The target is a ParE-like toxin of a type II ParDE toxin-antitoxin system from the Bacteroidota/Chlorobiota group, possibly just one domain of it: MNFDVLVEPLAKEDIQQAIIFYEERKEGLGKESELELHHYFKILETNPFFQIKYDSVHCLPLKKFPFMIHFTLNEEYRKVIVRAVFHTSRNPQEWGTR

The starting binder is a nanobody (VHH): QVQLVESGGGLVQAGDSLRLSCAASGRTSGLFVMAWFRQAPGKEREFVAAISLIDGSTYYADSVRGRFTISKDNAKNTVNLRMNSLKSEDTAIYYCAAGIAYSLSALRRPGNYDYWGQGTQVTVSS

Folding the sequences together gives this model.
């Protein structure tokens, strides 16, 4: 049974900023980052059971881009809530403060 | 930062066909899905069809499956809804929606879409 993957407003901003950043670096690179994010979001629909890193937040790193999807999981209602999409070099001590 | 403009609505007779178009403008990078919803008088806005802008997958409400076809034209940032075999029950304001929402099961919920058009009226007379 699949999970509903919902993206919070601040995480939508994270995604948009990442796409813009890579497209400005090289034409087409933003589109490649979109495709990779889409791939991992579809994985979360079927298998969201990744390691909890802090509080109740799970993290899923992207392979081709230096980003990590931060999400919480509600198994009872079968929901995955994407809270942030942070660059993997971001200081882990700052993850909880947005 | 994204504007959606619907066109193609009108008055038709039952059994007719009609084609709706939705043009997206502004900062359209990062839009992952576009959809059509409709709202009849006195009813809640209901899902009609959606298309993934990423892989082209299409999804339909049961009430329109086999009669309506959603398609996209990436070169023009346009999504079309071809409506065949129209019935009086199809009378509604049709809204285009777009978003970054990520769950195929959630595609059917209006609250998961970030941008909406003004709507275009479709009236099907018997």
């Amino acid at each position: 049974m699949n999970f509903d993957v919902l993206v919070e407003p601040l995480a939508k901003e994270d995604i948009q900023q990442a796409i813009i950043f890579y497209e400005e670096r090289k034409e087409g690179l933003g589109k490649e980052s979109e495709l990779e994010l889409h791939h991992y979001f579809k994985i979360l629909e079927t298998n969201p059971f990744f390691q909890i890193k802090y509080d109740s937040v799970h993290c899923l790193p992207l392979k081709k881009f230096p980003f990590m999807i931060h999400f919480t999981l509600n198994e009872e209602y079968r929901k995955v809530i994407v809270r942030a999409v942070f660059h993997t070099s971001r200081n882990p001590q700052e993850w909880g403060t947005r | 930062q994204v504007q959606l403009v619907e066109s193609g609505g009108g008055l038709v007779q039952a059994g007719d066909s009609l084609r709706l178009s939705c043009a997206a403008s502004g900062r359209t990078s990062g839009l992952f899905v576009m959809a059509w919803f409709r709202q009849a008088p006195g009813k809640e806005r209901e899902f009609v069809a959606a298309i993934s802008l990423i892989d082209g997958s299409t999804y339909y409400a049961d009430s329109v499956r086999g009669r309506f076809t959603i398609s996209k034209d990436n070169a023009k940032n346009t999504v079309n809804l071809r409506m065949n075999s129209l019935k009086s029950e199809d009378t509604a304001i049709y809204y285009c929606a777009a978003g970054i929402a990520y769950s195929l099961s959630a595609l059917r919920r209006p609250g998961n879409y970030d941008y909406w058009g003004q709507g275009t009226q479709v009236t099907v007379s018997s």

Numbering runs sequentially along each chain and follows no antibody scheme. The target's site combines a strand (Asp4 to Val7) with two helical stretches (Lys12 to Glu23 and Lys31 to Glu45). The nanobody initially meets it mainly through its three binding loops, CDR1, CDR2 and CDR3.

All structures and binding effects here are predicted by computer, and none is measured in a laboratory. Each step is built on and compared with the reference, the best design so far.

## Step 1: S105R and A106L

What do S105R and A106L do in CDR3? Together they are expected to enhance affinity, and the variant becomes the reference.

The binder's Ser105 hydrogen-bonds to target Asp4, whereas arginine forms a salt bridge with it and rests against Asn2. Ala106 only grazes target Asp4 and Leu6, while leucine packs against both. Binder Ser103 also gains a hydrogen bond to target Glu45, though binder Tyr102 loses contact with target Phe41. Charge pairing and fuller packing may both contribute.

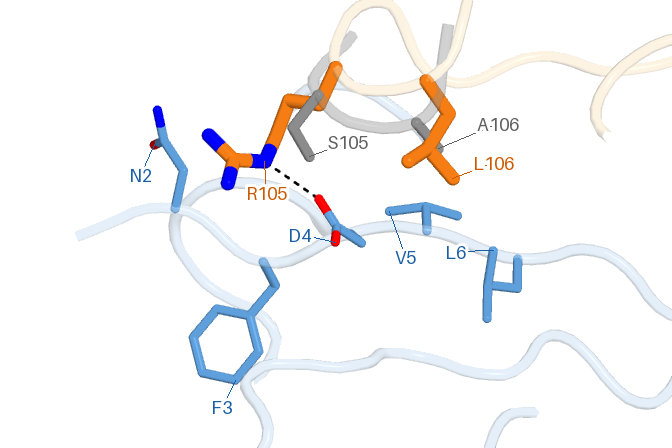
S105R and A106L beside target Asn2 to Leu6, with old side chains in gray, new ones in orange and target residues in blue. Dashes in these pictures mark polar contacts in a single prediction; the discussion ignores those that don't recur across predictions.

## Step 2: Y102R and L104R

How does CDR3 fare with Y102R and L104R? It comes out far behind in the prediction, with no reliable binding pose.

In the reference, binder Tyr102 lies against target His38 and binder Leu104 brushes target Glu45. Two flexible, charged side chains may fit poorly here despite the nearby glutamate, but their effects cannot be separated.

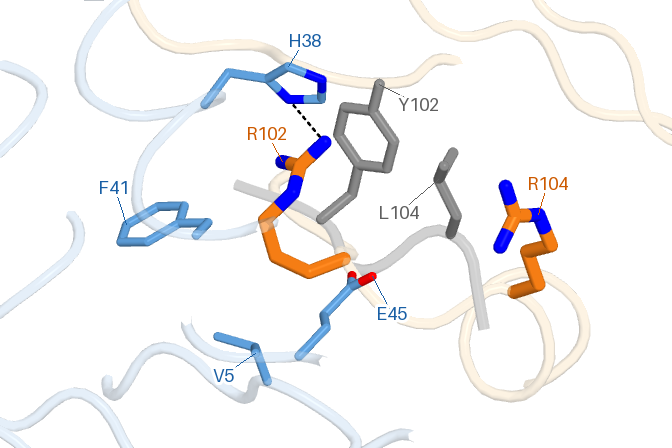
Y102R and L104R with target Val5, His38, Phe41 and Glu45.

## Step 3: R27Q and G30R

What follows from R27Q and G30R in CDR1? The pair is expected to reduce affinity sharply, and the binder's placement becomes uncertain.

Binder Arg27 packs against target Gln16 and makes a backbone hydrogen bond to it, and the backbone of binder Gly30 bonds to target Glu34. Glycine permits bends that other residues resist, so replacing it could distort the loop. Losing Arg27 could matter too.

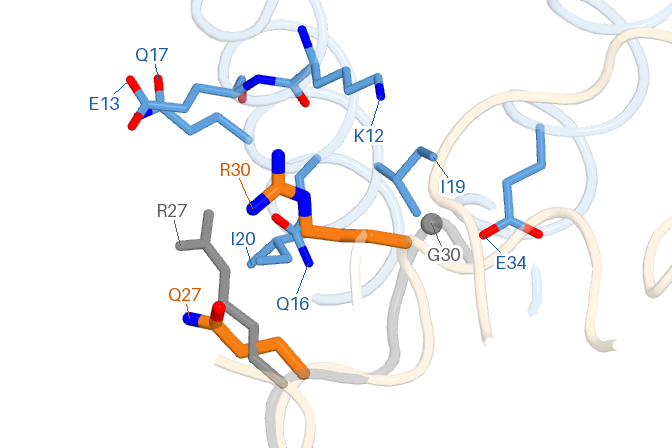
R27Q and G30R laid onto the earlier design's pose, near target Gln16, Ile20 and Glu34.

## Step 4: L104I and L106F

What happens when CDR3 takes L104I and L106F? The prediction puts the variant far behind and yields no dependable pose.

Binder Leu104 hardly meets target Glu45, while binder Leu106 sits against target Asp4 and Leu6. Both replacements stay hydrophobic, so shape is the likelier cause: phenylalanine may crowd the strand, or isoleucine's branch near the backbone may disturb the loop.

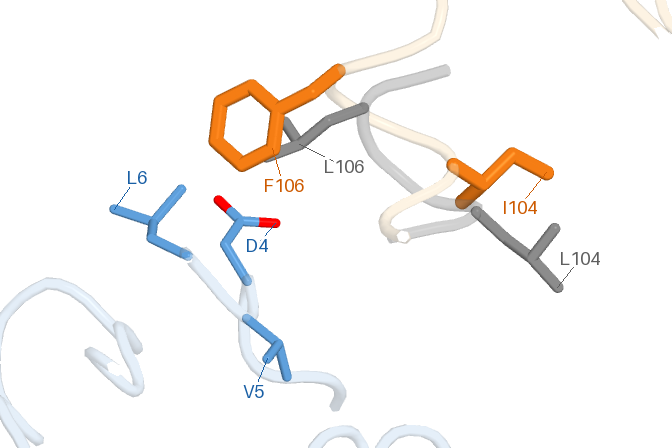
L104I and L106F near target Asp4, Val5 and Leu6.

## Step 5: R105I

What is the effect of R105I in CDR3? It is expected to reduce affinity greatly, leaving the binding mode unresolved.

Binder Arg105 rests on target Asn2 and pairs its charge with Asp4. Isoleucine can offer that acid neither a salt bridge nor the hydrogen bond of the original serine, which suggests that this position needs a polar partner for Asp4.

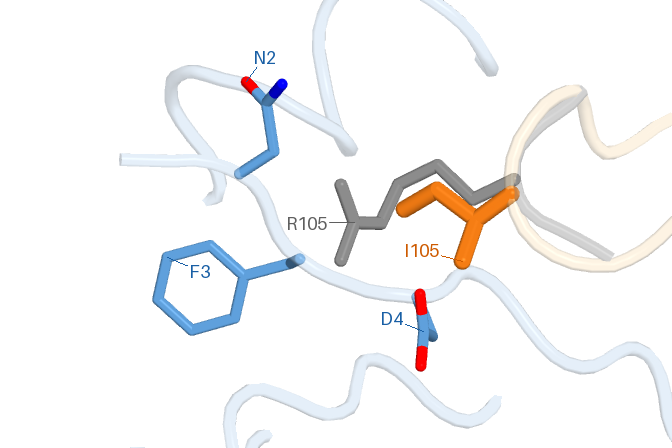
R105I laid onto the earlier design's pose, beside target Asn2, Phe3 and Asp4.

## Step 6: D114F

How does D114F, late in CDR3, compare? It falls far behind in the prediction, and no trustworthy pose emerges.

Binder Asp114 nestles against target Lys12 and forms a salt bridge with it. Phenylalanine removes the negative charge and adds bulk. Since this is the only replacement, aspartate appears important here, probably as the lysine's partner.

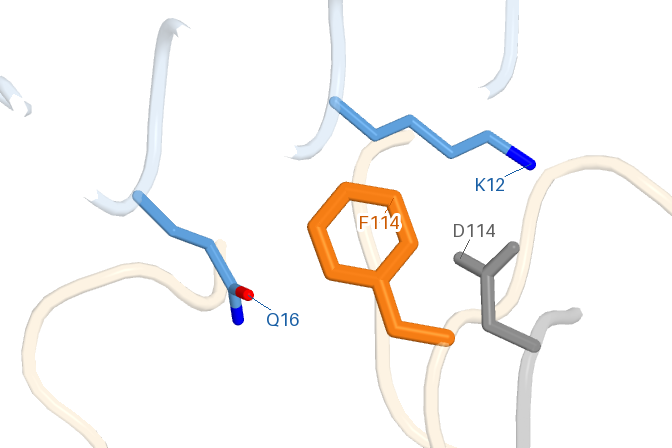
D114F with target Lys12 and Gln16.

## Step 7: S29L and A101V

What comes of S29L in CDR1 with A101V in CDR3? The combination is expected to enhance affinity substantially and is the new reference.

Binder Ser29 packs only against target Ile20. Leucine keeps the backbone hydrogen bond to target Gln16 and spreads across Ile19, Ile20 and Glu23, a good match for two hydrophobic isoleucines. Binder Ala101 touches target Val7, but valine finds no lasting contact.

Elsewhere, binder Phe32 gains packing on target Ile15, binder Tyr102 regains target Phe41, and the backbone of binder Ile54 bonds to target Lys31. The binder gives up Gly30's bond to target Glu34 and Arg105's packing on target Asn2. Leucine is the more visible contributor, but neither replacement is tested alone.

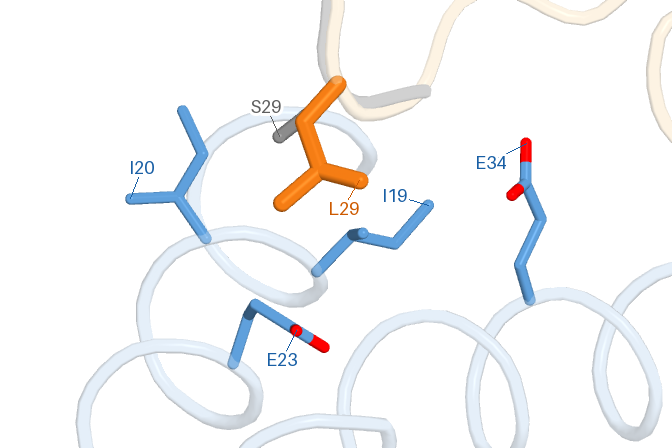
S29L with target Ile19, Ile20, Glu23 and Glu34.

## Step 8: L104P

Where does L104P leave CDR3? The variant comes out ahead in the prediction and takes over as the reference.

Binder Leu104 has no consistent target contact at this stage, and proline merely skims target Glu45. The gains lie elsewhere: binder Arg27 forms a salt bridge with target Glu13, and binder Tyr102 hydrogen-bonds to target His38. Proline restricts the backbone, so it may hold the loop in a shape that seats the binder better.

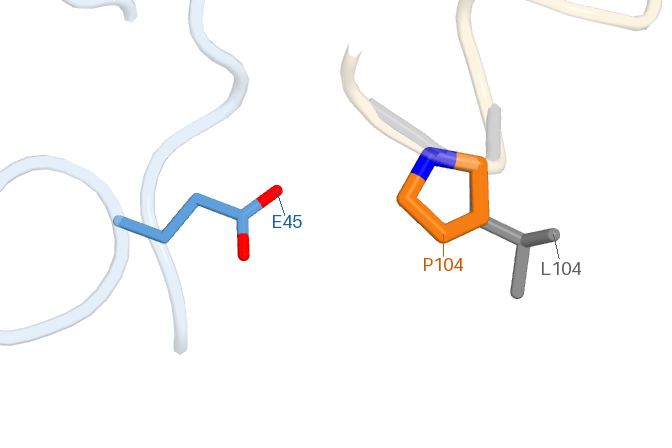
L104P beside target Glu45.

## Step 9: R27H

What does R27H do in CDR1? Predicted affinity is essentially unchanged, and the reference keeps Arg27.

Binder Arg27 forms a salt bridge with target Glu13 and packs against Gln16 and Ile20. The shorter, mostly neutral histidine retains only the backbone hydrogen bond to Gln16. The lost side-chain contacts therefore seem dispensable, perhaps because water competes for them.

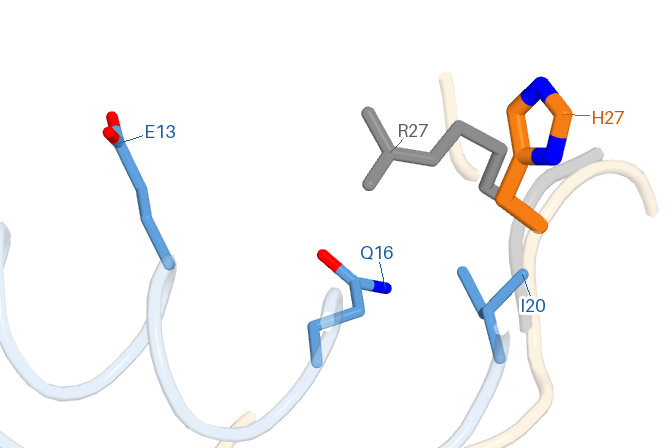
R27H with target Glu13, Gln16 and Ile20.

## Step 10: L29F and L31V

How do L29F and L31V affect CDR1? They are expected to reduce affinity.

Of binder Leu29's contacts, phenylalanine keeps only target Glu23, losing Ile19, Ile20 and the backbone bond to Gln16. Binder position 31 grazes target Glu34 either way. Binder Tyr115 gains a hydrogen bond to target Gln16, but Arg27 loses target Glu13, and Ile54 loses target Lys31 and Glu34. The rigid ring may fit the helix poorly, though valine could share the blame.

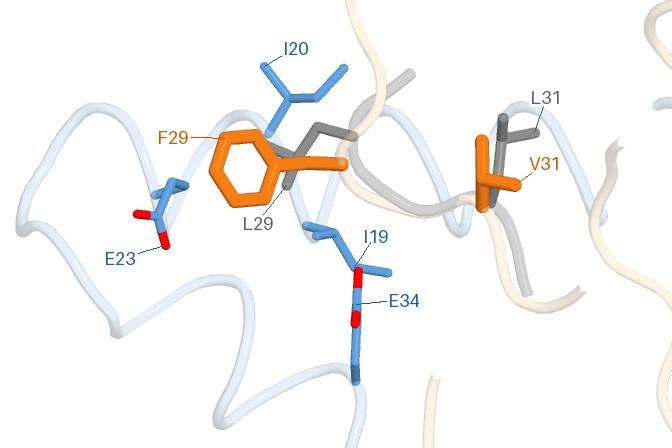
L29F and L31V with target Ile19, Ile20, Glu23 and Glu34.

## Step 11: R27P and S103T

What about R27P in CDR1 with S103T in CDR3? This pair trails the reference by a wide margin in the prediction.

Binder Arg27's contacts shrink to a faint touch on target Gln16. The backbone bond that histidine preserves is gone, perhaps because proline lacks an amide hydrogen. Threonine keeps binder Ser103's packing on target Asp4 and bond to the Val5 backbone, but drops its bond to Glu45. Binder Tyr102 gains target Val5 while losing its hydrogen bonds to His38, and binder Leu106 slips off target Asp4. Either replacement could be responsible.

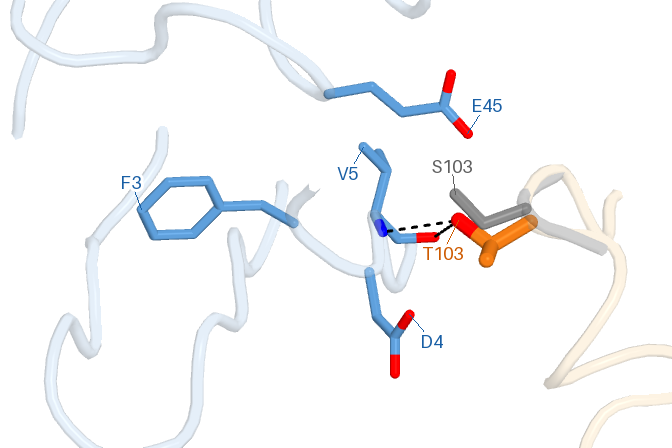
S103T with target Phe3, Asp4, Val5 and Glu45.

## Step 12: I54L and D114Y

What results from I54L in CDR2 and D114Y in CDR3? A steep reduction in affinity is expected, and the pose is no longer well defined.

Binder Ile54 packs against target Glu34 and His38, with a backbone bond to Lys31. Tyrosine at binder position 114 cannot supply aspartate's salt bridge to target Lys12. That may suffice to explain the result, given step 6, so the effect of I54L remains unknown.

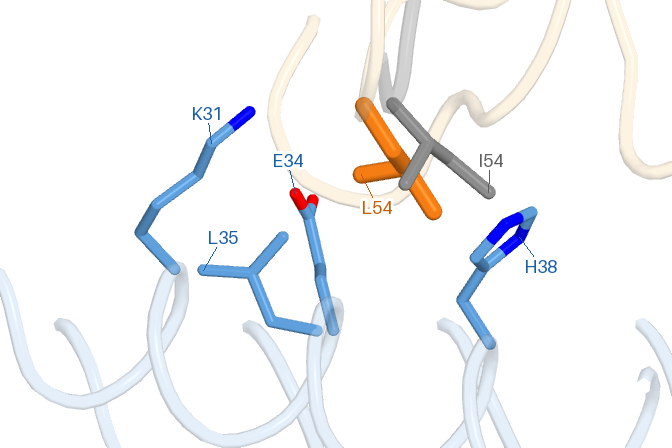
I54L with target Lys31, Glu34, Leu35 and His38.

## Step 13: Y102P

How does Y102P play out in CDR3? It comes out behind in the prediction.

Binder Tyr102 hydrogen-bonds to both the side chain and backbone of target His38, and packs against His38, Phe41 and Glu45. Proline keeps Phe41 and picks up Val5 and Val7, but makes neither bond. Binder Phe32 gains target Glu34, while binder Arg27 loses target Glu13 and binder Leu29 loses target Gln16 and Ile20. Tyrosine's reach and polarity seem hard to replace with compact packing.

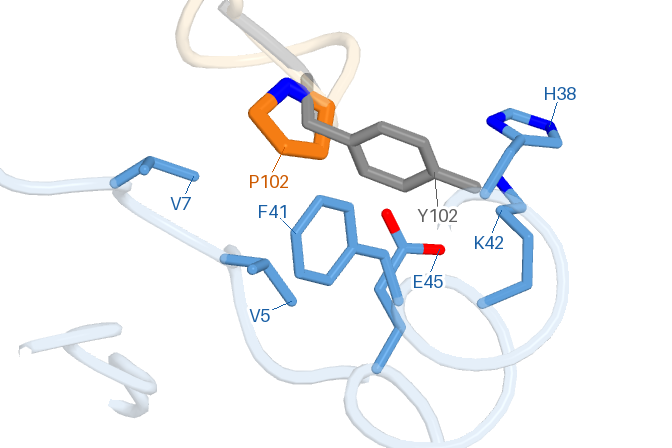
Y102P with target Val5, Val7, His38, Phe41 and Glu45.

## Step 14: F32I

What does F32I mean for CDR1? It is expected to reduce affinity markedly.

Binder Phe32 spans target Ile15 and Phe41, linking the two helical stretches. Isoleucine reaches neither and settles against Glu34. Binder Tyr102 gains target Val7, but the binder loses Arg27's bonds to target Glu13 and Gln16 and Leu53's backbone bond to target Lys31. This hydrophobic patch appears to need the ring's size and shape.

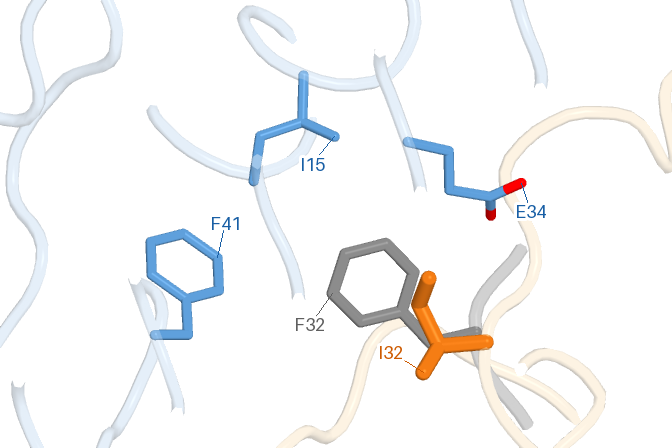
F32I with target Ile15, Glu34 and Phe41.

## Step 15: I100L

How does the design respond to I100L in CDR3? The prediction places it far behind.

At binder position 100, both isomers pack against target Val7, Lys12 and Ile15, so local contacts do not explain the drop. Binder Arg27 and Leu29 lose their backbone bonds to target Gln16, and the Glu13 salt bridge disappears. New contacts from binder Gly30 to target Glu34 and binder Tyr102 to target Val5 do not compensate. The different branching may shift how the whole binder sits.

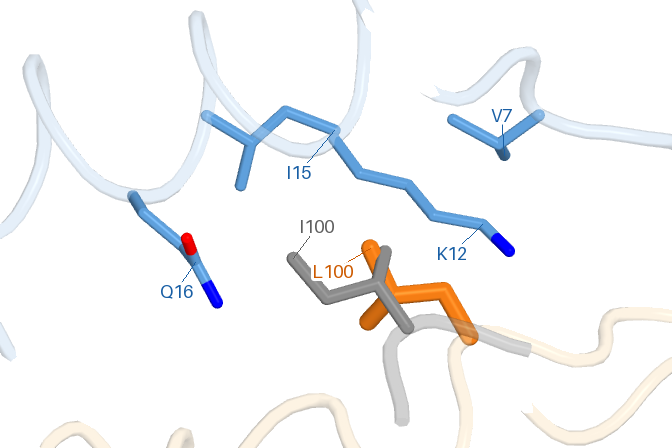
I100L with target Val7, Lys12, Ile15 and Gln16.

## Step 16: I100G and D114G

What do I100G and D114G do to CDR3? They are expected to reduce affinity severely, with no convincing pose.

Glycines remove both binder Ile100's packing on target Val7, Lys12 and Ile15 and binder Asp114's charge pairing with Lys12. They probably loosen the loop as well, and the share of each is unclear.

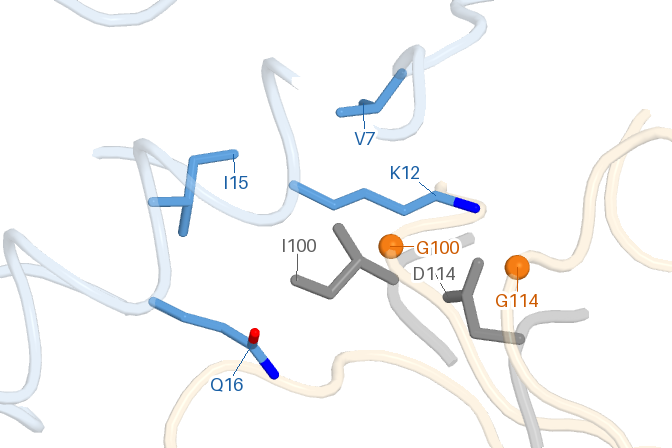
I100G and D114G with target Val7, Lys12, Ile15 and Gln16.

## Step 17: Y102G and S103L

Where do Y102G and S103L in CDR3 land? They come out far behind in the prediction.

Glycine leaves just a trace of binder Tyr102's contact with target His38. Leucine at binder position 103 packs against target Val5, Phe41 and Glu45, but sacrifices serine's hydrogen bonds. Binder Arg27 and Leu29 also lose their bonds to the target. The added hydrophobic contact apparently cannot offset these combined losses.

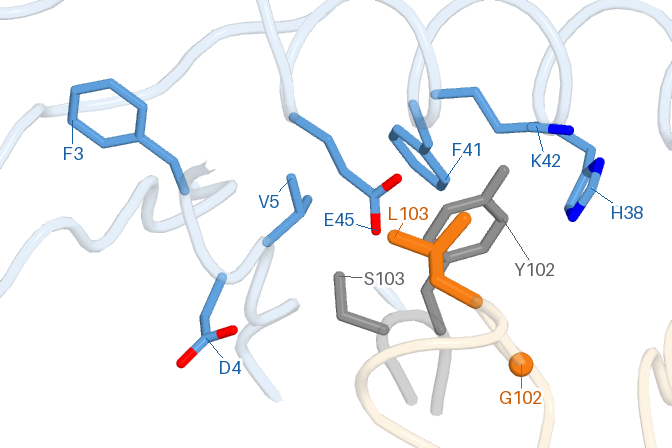
Y102G and S103L with target Asp4, Val5, His38, Phe41 and Glu45.

## Step 18: G30S and D114A

What is the outcome of G30S in CDR1 with D114A in CDR3? Affinity is expected to fall sharply, and the binder cannot be placed reliably.

Binder Gly30 only brushes target Ile19 and Glu34, whereas binder Asp114 holds the salt bridge to target Lys12. With small alanine there, lost charge is a more plausible cause than crowding, although serine could also alter the bend of CDR1.

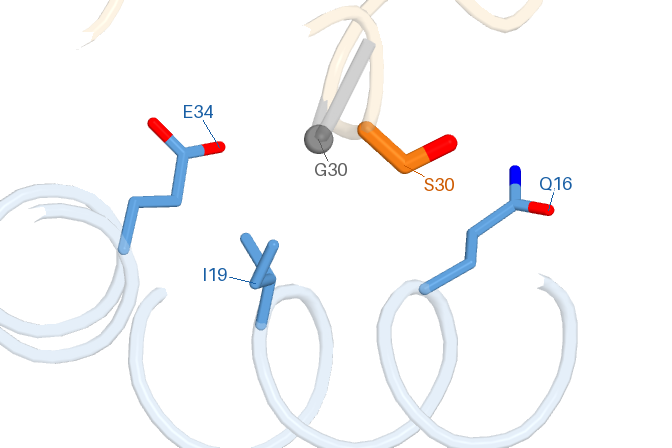
G30S with target Gln16, Ile19 and Glu34.

## The resulting design

The best design overall is the reference from step 8, carrying S29L, A101V, L104P, S105R and A106L. It comes out far ahead of the start in the prediction, and its interface is modelled with confidence.

Its sequence is: QVQLVESGGGLVQAGDSLRLSCAASGRTLGLFVMAWFRQAPGKEREFVAAISLIDGSTYYADSVRGRFTISKDNAKNTVNLRMNSLKSEDTAIYYCAAGIVYSPRLLRRPGNYDYWGQGTQVTVSS

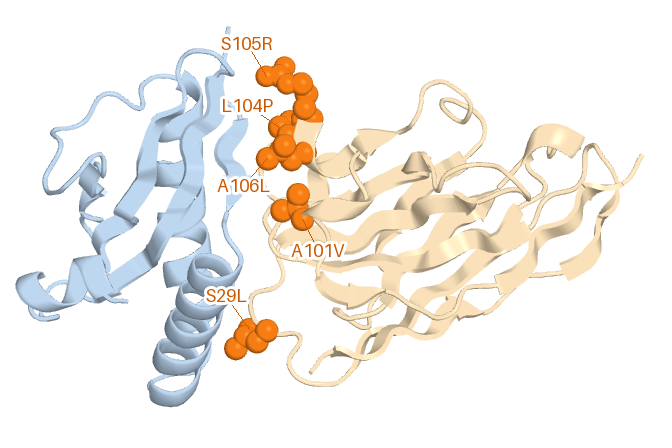
The whole final complex, with the target in pale blue, the binder in pale orange and side chains that differ from the start as orange spheres.

## What this target wants

The predictions favor a closely fitted hydrophobic center. Binder Phe32 supplies a ring for target Ile15 and Phe41, and binder Ile100 covers target Val7, Lys12 and Ile15. Binder Tyr102 adds packing and hydrogen bonds at target His38. Leucines at binder positions 29 and 106 extend the contact to target Ile19, Ile20 and Leu6, though both are tested only in paired replacements.

Around this center, the predictions favor complementary charges: binder Asp114 for target Lys12 and binder Arg105 for target Asp4. Small, polar binder Ser103 bonds to the target's Val5 backbone and Glu45, while binder Pro104 probably helps through loop shape. Binder position 27 accepts arginine or histidine.

They argue against removing the charge at binder position 114, putting a hydrophobic residue at 105, or giving up the rings at 32 and 102. Even an apparently conservative swap is risky, since leucine in place of binder Ile100 is expected to reduce affinity greatly.